Mutating a minibinder against a DUF1971 domain-containing protein

The target is a DUF1971 domain-containing protein from Methylibium sp.

Target sequence: MKRSSASEPSHSTPVFDQATLPAALRRERRTEPGVWGVIRMLEAQVQLSFMDPPQTKILSRGSPGLLLPDQPHLVEPIGAMRMQVEFYERLPKA

Starting binder sequence: GLAEFEFVAKVLDDVKKLGDKVPLEELKKLVELAAKDPDANVDFMGKLDALAREDKELFDRVFERFMEAAKDFPEIQADLKEVKDRYDQ

Predicted complex (target, then binder):
């Protein structure tokens, strides 16, 4: 059945650009327990940094970012960009 | 989770309908959620930014009410000011 599958988010944020990206995403944070996030780039790039274990990724339109529950991370724009965050209640299908 | 995102949406919809007549207690509950749930915080700030872009007059009317609701949450006060500063000329 196609009910509540991980291929569709339970919620999507508004689109953010480099000026509107909320401070909570730019400071070290964790997704809530039981929540997965996907950072989807609509234009250009951001840097996604994880702290445990340390890892840095450049996200782009073809390379979204997966956020696991309770995983510390932060986002830094690499200049002008557009992105949206999707939230899931189970492991998303990338 | 979903319940928290629905509450964010509900409060912002109430703000659009009632303006500065939205009960302070409802605004306080949203601020408290945003202080403890970073996912809800991100969604709230995004929707608040959209409100400020779409209806600056309404945003300006409710901004001080949100700041009052956030009086014990300096981090949320800073987040709110970031939105307001973006749209002040």
């Amino acid at each position: 059945m196609k009910r509540s599958s991980a291929s569709e988010p339970s919620h999507s944020t508004p689109v953010f650009d480099q000026a509107t990206l909320p401070a909570a995403l730019r400071r070290e944070r964790r997704t809530e327990p039981g929540v997965w996030g996907v950072i989807r780039m609509l234009e250009a790039q951001v840097q996604l940094s994880f702290m445990d274990p340390p890892q840095t990724k450049i996200l782009s339109r073809g390379s979204p970012g997966l956020l696991l529950p309770d995983q510390p991370h932060l986002v830094e724009p690499i200049g002008a960009m557009r992105m949206q965050v999707e939230f899931y209640e189970r492991l998303p299908k990338a | 989770g979903l319940a928290e995102f629905e509450f964010v949406a509900k409060v912002l919809d109430d703000v659009k309908k009632l303006g500065d007549k939205v009960p302070l207690e409802e605004l306080k509950k949203l601020v408290e959620l945003a202080a403890k749930d970073p996912d809800a915080n991100v969604d709230f700030m995004g929707k608040l930014d959209a409100l400020a872009r779409e209806d600056k007059e309404l945003f300006d009317r409710v901004f001080e009410r949100f700041m009052e609701a956030a009086k014990d949450f300096p981090e949320i006060q800073a987040d709110l000011k970031e939105v307001k500063d973006r749209y002040d000329q």

All structures and outcomes here are computed predictions, not measurements.

Trial 1 makes the binder mutations Asp43→Ala and Tyr87→Phe. Asp43, on helix 3, lies against target His11 and hydrogen-bonds to it, while Tyr87, on helix 5, only grazes target Thr20. Computed binding drops sharply, and the variant has no reliable docked position. Alanine cannot keep the hydrogen bond, which makes it the likelier cause, although the two mutations are not separated.

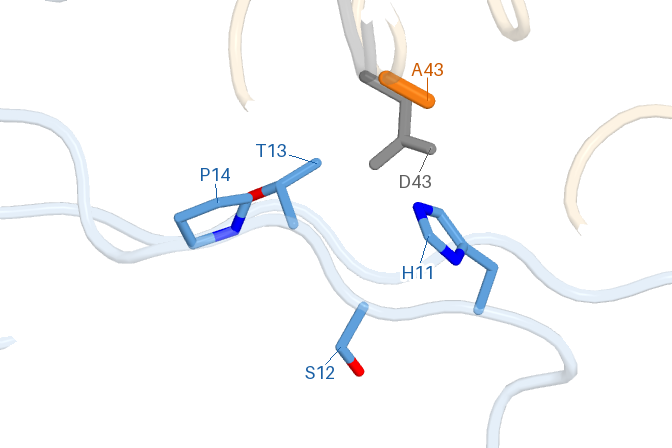
Binder Asp43→Ala, with the old side chain in gray, the new one in orange, and target His11, Ser12, Thr13 and Pro14 in blue. In every panel, a dashed line is a polar contact in that particular model; only those that persist from model to model count as bonds in the text.

Trial 2 tries Lys36→Arg and Arg86→Met. Lys36, on helix 2, brushes target Glu32. Arg86, on helix 5, hydrogen-bonds to the backbone of target Ala19 and rests on target Thr20. The variant underperforms the starting design in silico. Arg36 stays marginal, and Met86 touches Ala19 without the hydrogen bond or the Thr20 contact, losses that probably account for the decline.

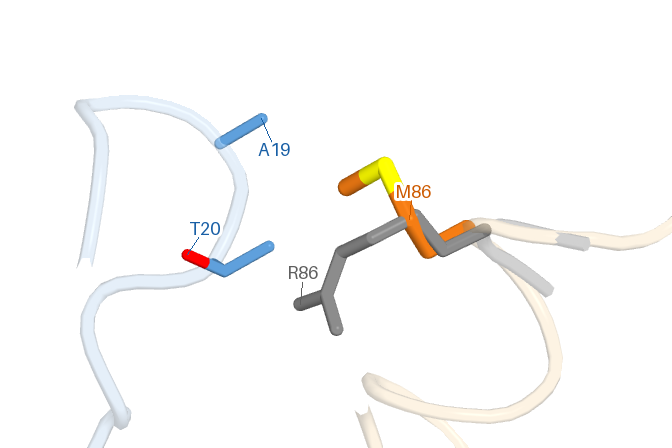
Binder Arg86→Met beside target Ala19 and Thr20.

Trial 3 pairs Gly46→Arg with Glu75→Leu. Gly46, on helix 3, just reaches target Pro14 and Phe16, and Glu75, on helix 5, forms a salt bridge with target Arg27. The modelled interaction gets much weaker, with no dependable pose. Arginine may not fit where glycine lets the helix approach the target, and leucine cannot keep the charge pair.

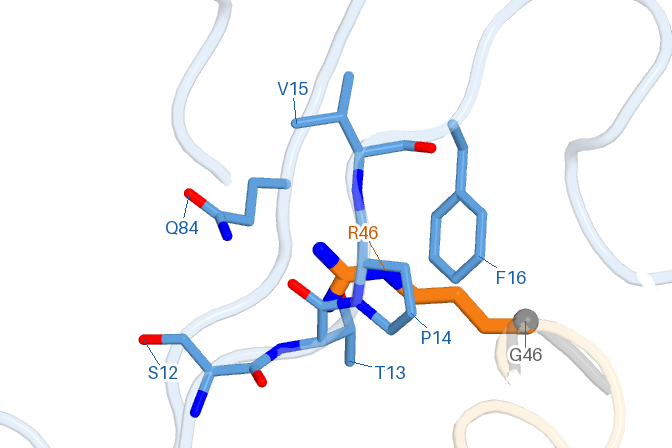
Binder Gly46→Arg, laid onto the earlier design's pose, near target Pro14, Val15 and Phe16.

Trial 4 introduces Glu6→Asp and Val42→Ile. Glu6, on helix 1, has no lasting target contact, whereas Val42, on helix 3, sits against target Phe16 and Leu25. Computed binding goes up, and this becomes the best design so far. Ile42 keeps Leu25 and trades Phe16 for target Thr13, Pro22, Val85 and Phe87. Binder Leu2 also gains target Glu89. Since Asp6 stays off the interface, the likely explanation is that isoleucine's extra carbon fills a largely hydrophobic pocket better.

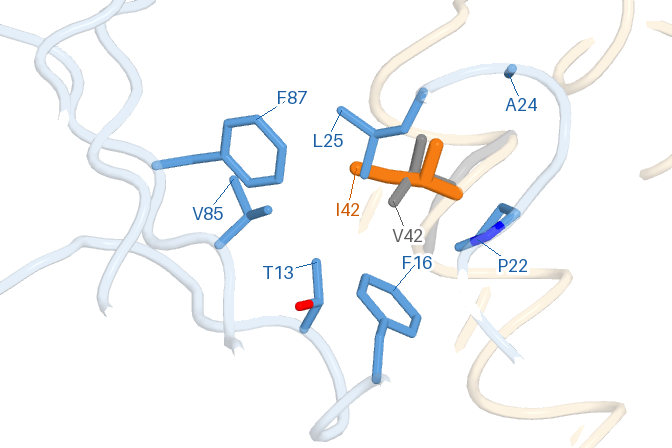
Binder Val42→Ile among target Thr13, Phe16, Pro22, Leu25, Val85 and Phe87.

Trial 5 adds Asp37→Asn and Glu54→Asp. Asp37, in a loop, lies against the similarly charged target Glu32, and Glu54, on helix 3, makes no consistent contact. The variant outperforms the best design so far in silico, so both mutations are carried forward. Asn37 still touches Glu32, and Asp54 remains unengaged. A neutral amide of similar size plausibly preserves the fit while removing the repulsion.

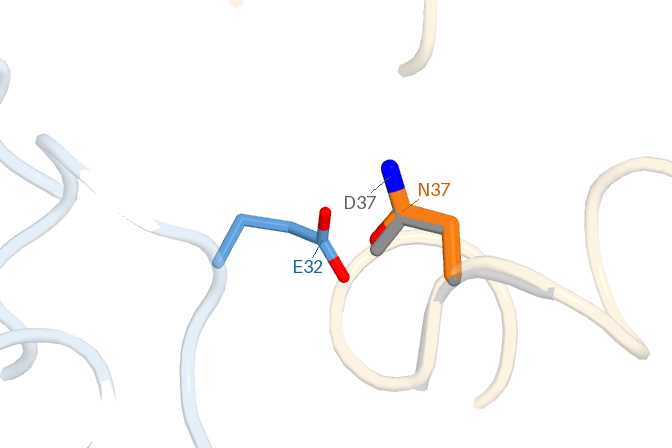
Binder Asp37→Asn next to target Glu32.

Trial 6 tests Phe5→Glu and Asn37→Gln. Phe5, on helix 1, nestles against target His11 and Phe87, while Asn37 meets target Glu32. This variant is expected to be a far weaker binder, and it cannot be placed with confidence. Putting a carboxylate where an aromatic ring met other rings is probably costly, though the longer amide at 37 may contribute.

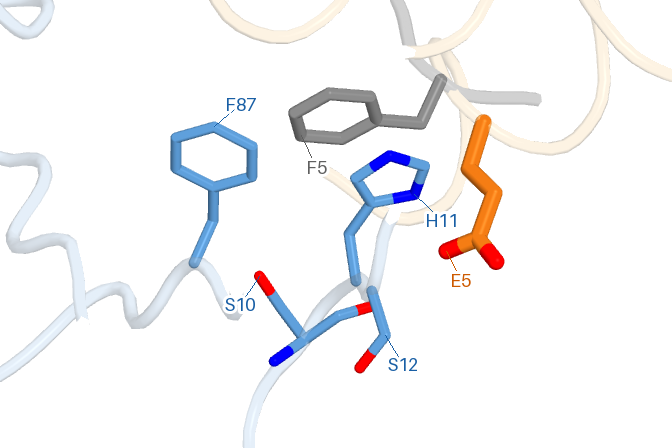
Binder Phe5→Glu with target Ser10, His11, Ser12 and Phe87.

Trial 7 combines Gly46→Asn and Arg86→Asp. Gly46 skims target Pro14 and Phe16, and Arg86 engages the target's Ala19 backbone and Thr20. Computed binding falls steeply, and no convincing complex emerges. Aspartate lacks arginine's reach and cannot donate its hydrogen bond, while asparagine may crowd the space at 46.

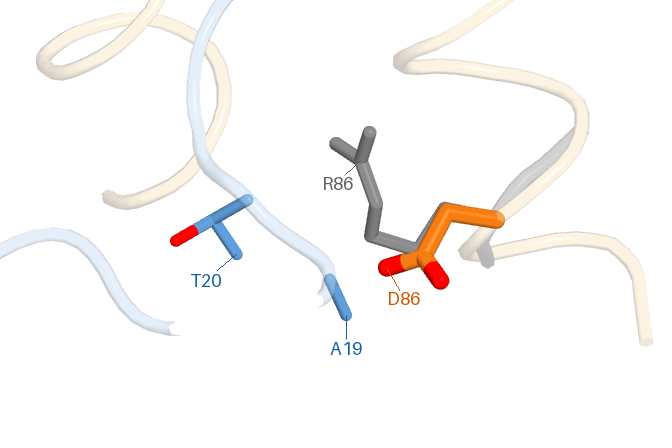
Binder Arg86→Asp, superimposed on the earlier design's pose, near target Ala19 and Thr20.

Trial 8 makes Asp39→Glu and Gly46→Ile. Asp39, on helix 3, forms a salt bridge with target Arg29, touches target Thr31 and Phe87, and hydrogen-bonds to the backbone of target Glu32. Gly46 lies by target Pro14 and Phe16. The variant underperforms badly in silico, and its placement is uncertain. The longer acid could upset a close-fitting polar network, and branched isoleucine could hold the helix away.

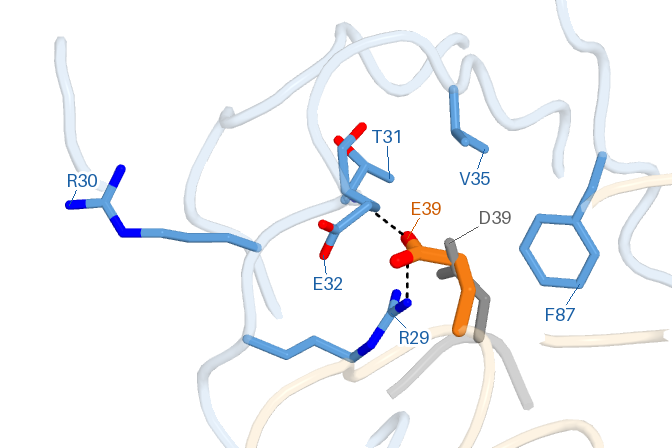
Binder Asp39→Glu facing target Arg29, Thr31, Glu32 and Phe87.

Trial 9 brings in Asp49→Glu and Glu75→Gln. Asp49, on helix 3, rests on target Thr20, and Glu75 by now only brushes target Arg27. The modelled interaction gets weaker. Yet Glu49 keeps Thr20, Gln75 settles against Arg27, and binder Asn41 and Arg86 gain packing with target Ala24 and Ala19, respectively. The contacts do not explain this result.

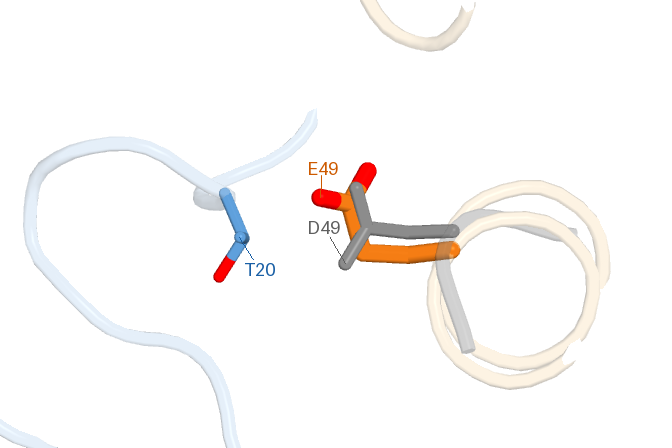
Binder Asp49→Glu beside target Thr20.

Trial 10 tries Asp39→Asn and Gly46→Ser, changing the acid that bonds to target Arg29 and Glu32 and the glycine by target Pro14 and Phe16. Computed binding goes down a long way. Asn39 retains only target Phe87. Ser46 presses on Pro14 and Phe16, while binder Ile42 loses target Thr13, Val85 and Phe87. Removing the charge may undo the polar network, and even a small side chain at 46 may lever the helix outward.

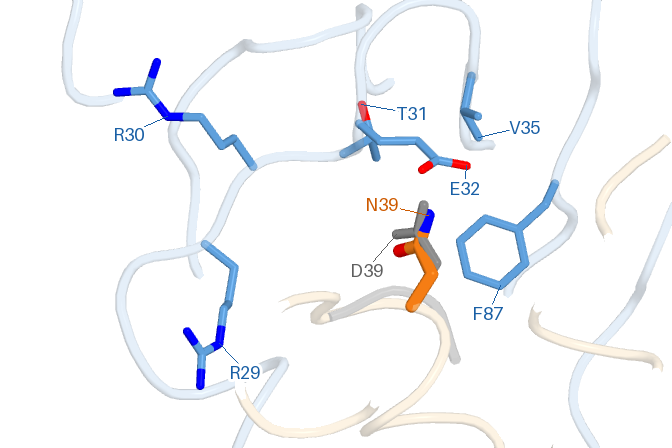
Binder Asp39→Asn with target Arg29, Thr31, Glu32 and Phe87.

Trial 11 pairs Phe5→Leu, at the contact with target His11 and Phe87, with Asn37→Lys, beside target Glu32. A much weaker binder is expected. Both new residues keep their partners, but binder Asp43 loses its hydrogen bond to His11 as binder Asp6 gains one. Binder Leu2 exchanges target Ser10 for Val35, and binder Pro38 leaves target Arg29. These shifts suggest a less favorable seating, which any attraction between lysine and Glu32 fails to offset.

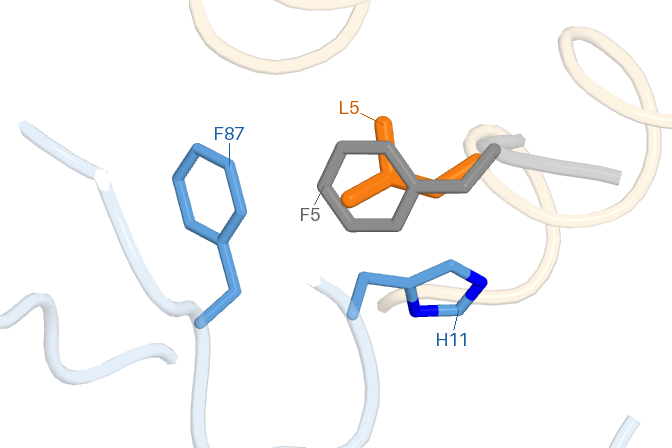
Binder Phe5→Leu against target His11 and Phe87.

Trial 12 introduces Phe5→Tyr and Glu82→Asp. Phe5 touches target His11 and Phe87, and Glu82, on helix 5, forms a salt bridge with target Arg26. The modelled interaction weakens greatly. Tyr5 keeps the ring contacts, but Asp82 no longer holds the target. The shorter acid seems unable to reach Arg26, though a cost from partly burying tyrosine's hydroxyl is also possible.

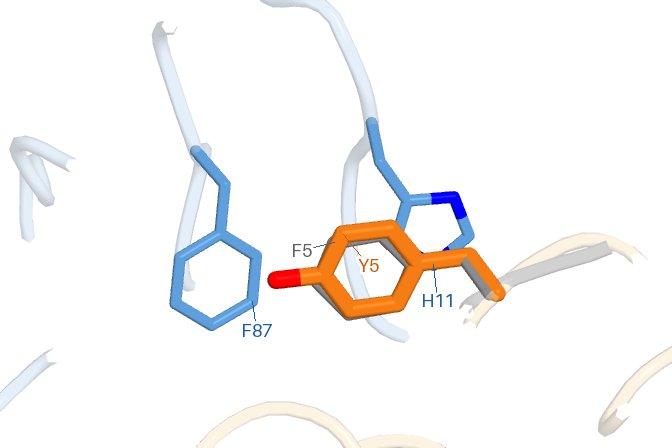
Binder Phe5→Tyr against target His11 and Phe87.

Trial 13 tests Leu2→Tyr with Asp39→Glu. Leu2, on helix 1, lies on target Ser10 and Glu89, and Asp39 bonds to the target's Arg29 and Glu32 backbone. The variant underperforms by a wide margin in silico. Tyr2 keeps the same neighbors. Glu39 retains the backbone bond but loses the salt bridge and brings its charge near that of Glu32, which now touches binder Pro38 instead of Asn37. Both variants with Glu39 fare poorly, suggesting that it is too long, although neither isolates it.

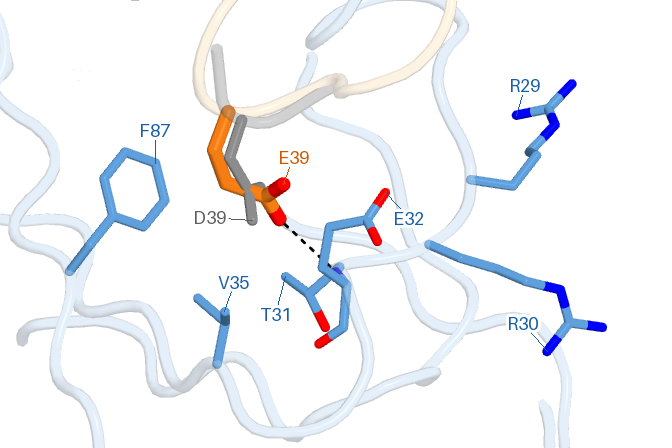
Binder Asp39→Glu among target Arg29, Thr31, Glu32, Val35 and Phe87.

Trial 14 combines Asn37→Lys and Ile42→Met. Asn37 adjoins target Glu32, and Ile42 occupies the pocket of target Thr13, Pro22, Leu25, Val85 and Phe87. Computed binding goes down sharply. Lys37 hardly reaches Glu32, and Met42 swaps Pro22 for target Phe16 and Arg29. Binder Asp39 loses target Thr31 and its backbone hydrogen bond, and binder Asp79 loses a salt bridge with target Arg27. Either longer side chain could be displacing the start of helix 3.

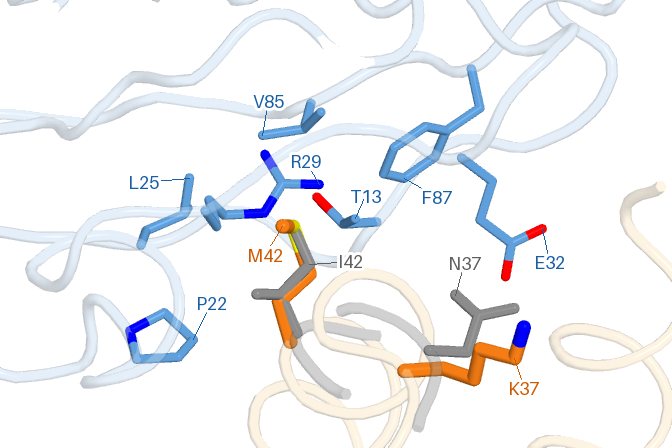
Binder Ile42→Met and Asn37→Lys with target Thr13, Pro22, Leu25, Arg29, Glu32, Val85 and Phe87.

Trial 15 makes Leu2→Met and Phe5→Ile on helix 1, where Leu2 meets target Ser10 and Glu89 and Phe5 meets target His11 and Phe87. The result is expected to be a far weaker binder. Those contacts persist, Met2 adds target Val35 and Phe87, and binder Lys47 hydrogen-bonds to His11. However, binder Pro38 parts from target Arg29, and the helix 5 salt bridges to target Arg26 and Arg27 disappear. As with leucine, an aliphatic residue at 5 may seat the binder differently from a flat ring.

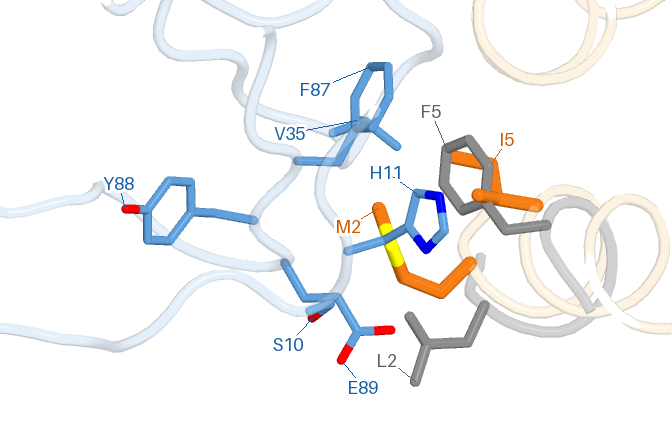
Binder Leu2→Met and Phe5→Ile near target Ser10, His11, Val35, Phe87 and Glu89.

Trial 16 tries Glu82→Val and Arg86→Trp. Glu82 pairs with target Arg26, and Arg86 reaches target Ala19 and Thr20. The modelled interaction gets far weaker, leaving no trustworthy pose. Valine cannot form a salt bridge, and bulky tryptophan is unlikely to mimic arginine, so helix 5 probably loses polar anchoring.

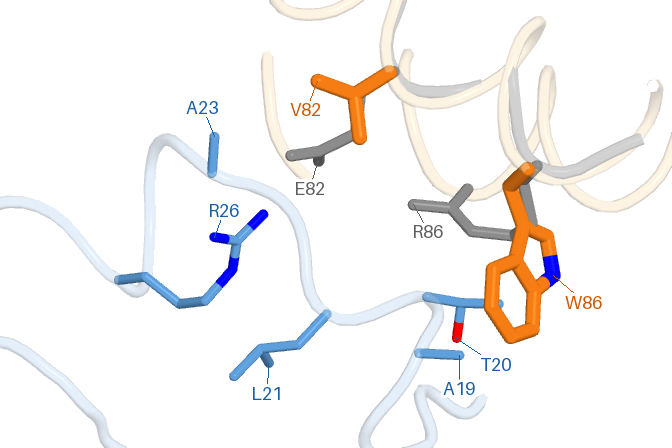
Binder Arg86→Trp and Glu82→Val, laid onto the earlier design's pose, near target Ala19, Thr20 and Arg26.

Trial 17 pairs Asp43→Gln with Asp49→Lys. Asp43 hydrogen-bonds to target His11, and Asp49 touches target Thr20. Computed binding drops heavily, and the binder finds no clear position. Together with trial 1, this points to a preference for aspartate beside His11, but the charge reversal at 49 could also matter.

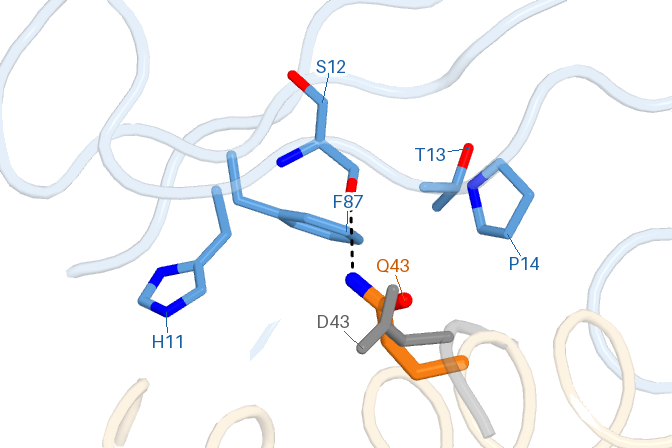
Binder Asp43→Gln with target His11, Ser12, Thr13, Pro14 and Phe87.

Trial 18 introduces Leu2→Glu and Met45→Leu. Leu2 lies against target Ser10 and Glu89, and Met45, on helix 3, against target Pro22. The modelled interaction gets stronger, and both mutations are kept. Glu2 only skims its neighbors, while Leu45 holds Pro22. Binder Pro38 shifts its packing from target Arg29 to Thr31 and Glu32, and binder Asp39 also settles against Glu32. The salt bridge between binder Asp79 and target Arg27 is lost. Leucine may fit the proline ring more compactly, or loosening helix 1 may let helix 3 sit better.

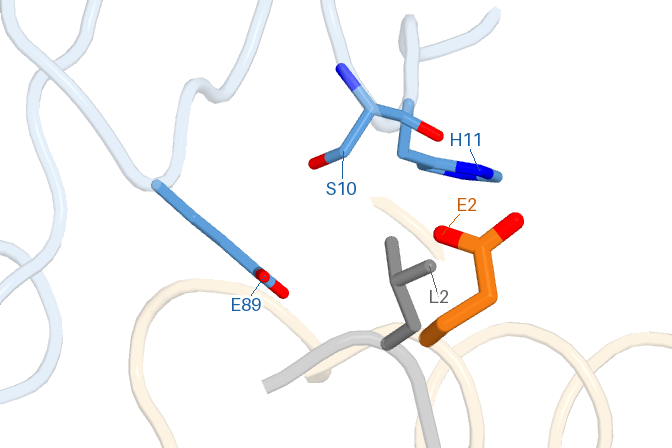
Binder Leu2→Glu near target Ser10, His11 and Glu89.

Trial 19 tests Pro38→Trp and Asp39→Tyr on helix 3. Pro38 makes a backbone hydrogen bond with target Arg29 and lies along target Arg30 to Glu32. Asp39 touches target Thr31, Glu32 and Phe87 and bonds to the Glu32 backbone. The variant underperforms severely in silico. Trp38 instead meets target Leu25, Leu67, His73 and Phe87, and Tyr39 meets target Val35 and Phe87. The hydrogen bonds are gone, and binder Glu2 nears the like charge of target Glu89. The large rings apparently cannot follow the target loop as compact residues do.

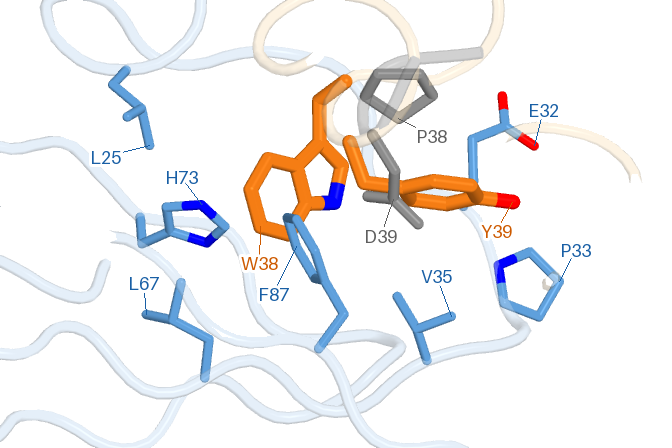
Binder Pro38→Trp and Asp39→Tyr among target Leu25, Glu32, Val35, Leu67, His73 and Phe87.

The best design overall comes from trial 18 and is expected to be a far stronger binder than the start. It carries Leu2→Glu, Glu6→Asp, Asp37→Asn, Val42→Ile, Met45→Leu and Glu54→Asp.

Final binder sequence: GEAEFDFVAKVLDDVKKLGDKVPLEELKKLVELAAKNPDANIDFLGKLDALARDDKELFDRVFERFMEAAKDFPEIQADLKEVKDRYDQ

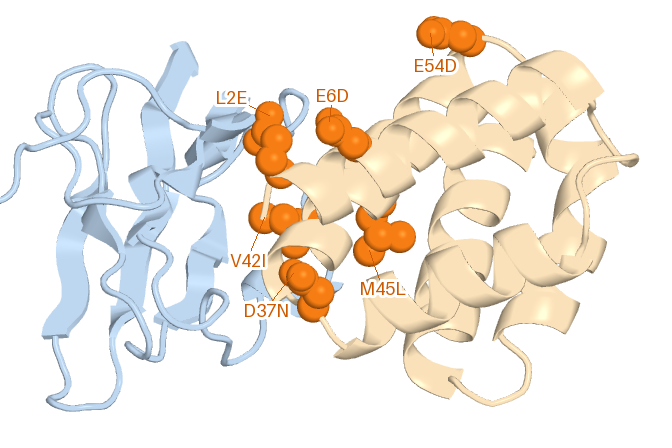
The final complex, with the target in pale blue, the binder in pale orange and the side chains that differ from the start as orange spheres.

Because the mutations come in pairs, preferences at single positions remain inferences. The predictions favor an interface carried by binder helix 3, with a branched hydrophobic Ile42 in the pocket around target Leu25, Val85 and Phe87, and Leu45 on target Pro22. Short acids flank this core: Asp39 at the backbone of target Glu32, Asp43 at target His11 and Asp49 at target Thr20. Compact Pro38 and Gly46 appear to let the helix lie close. Elsewhere on the binder, the predictions favor aromatic Phe5 against target His11 and Phe87, neutral Asn37 beside target Glu32, and a long hydrogen-bond donor, Arg86, at the backbone of target Ala19.

The predictions disfavor variants that add a side chain at binder position 46, lengthen or neutralize those aspartates, put a charge at 37 or a large ring at 38, or replace Phe5, Glu82 or Arg86. Extra contacts alone do not ensure better computed binding, particularly when they come at the expense of the hydrogen bonds made by helix 3.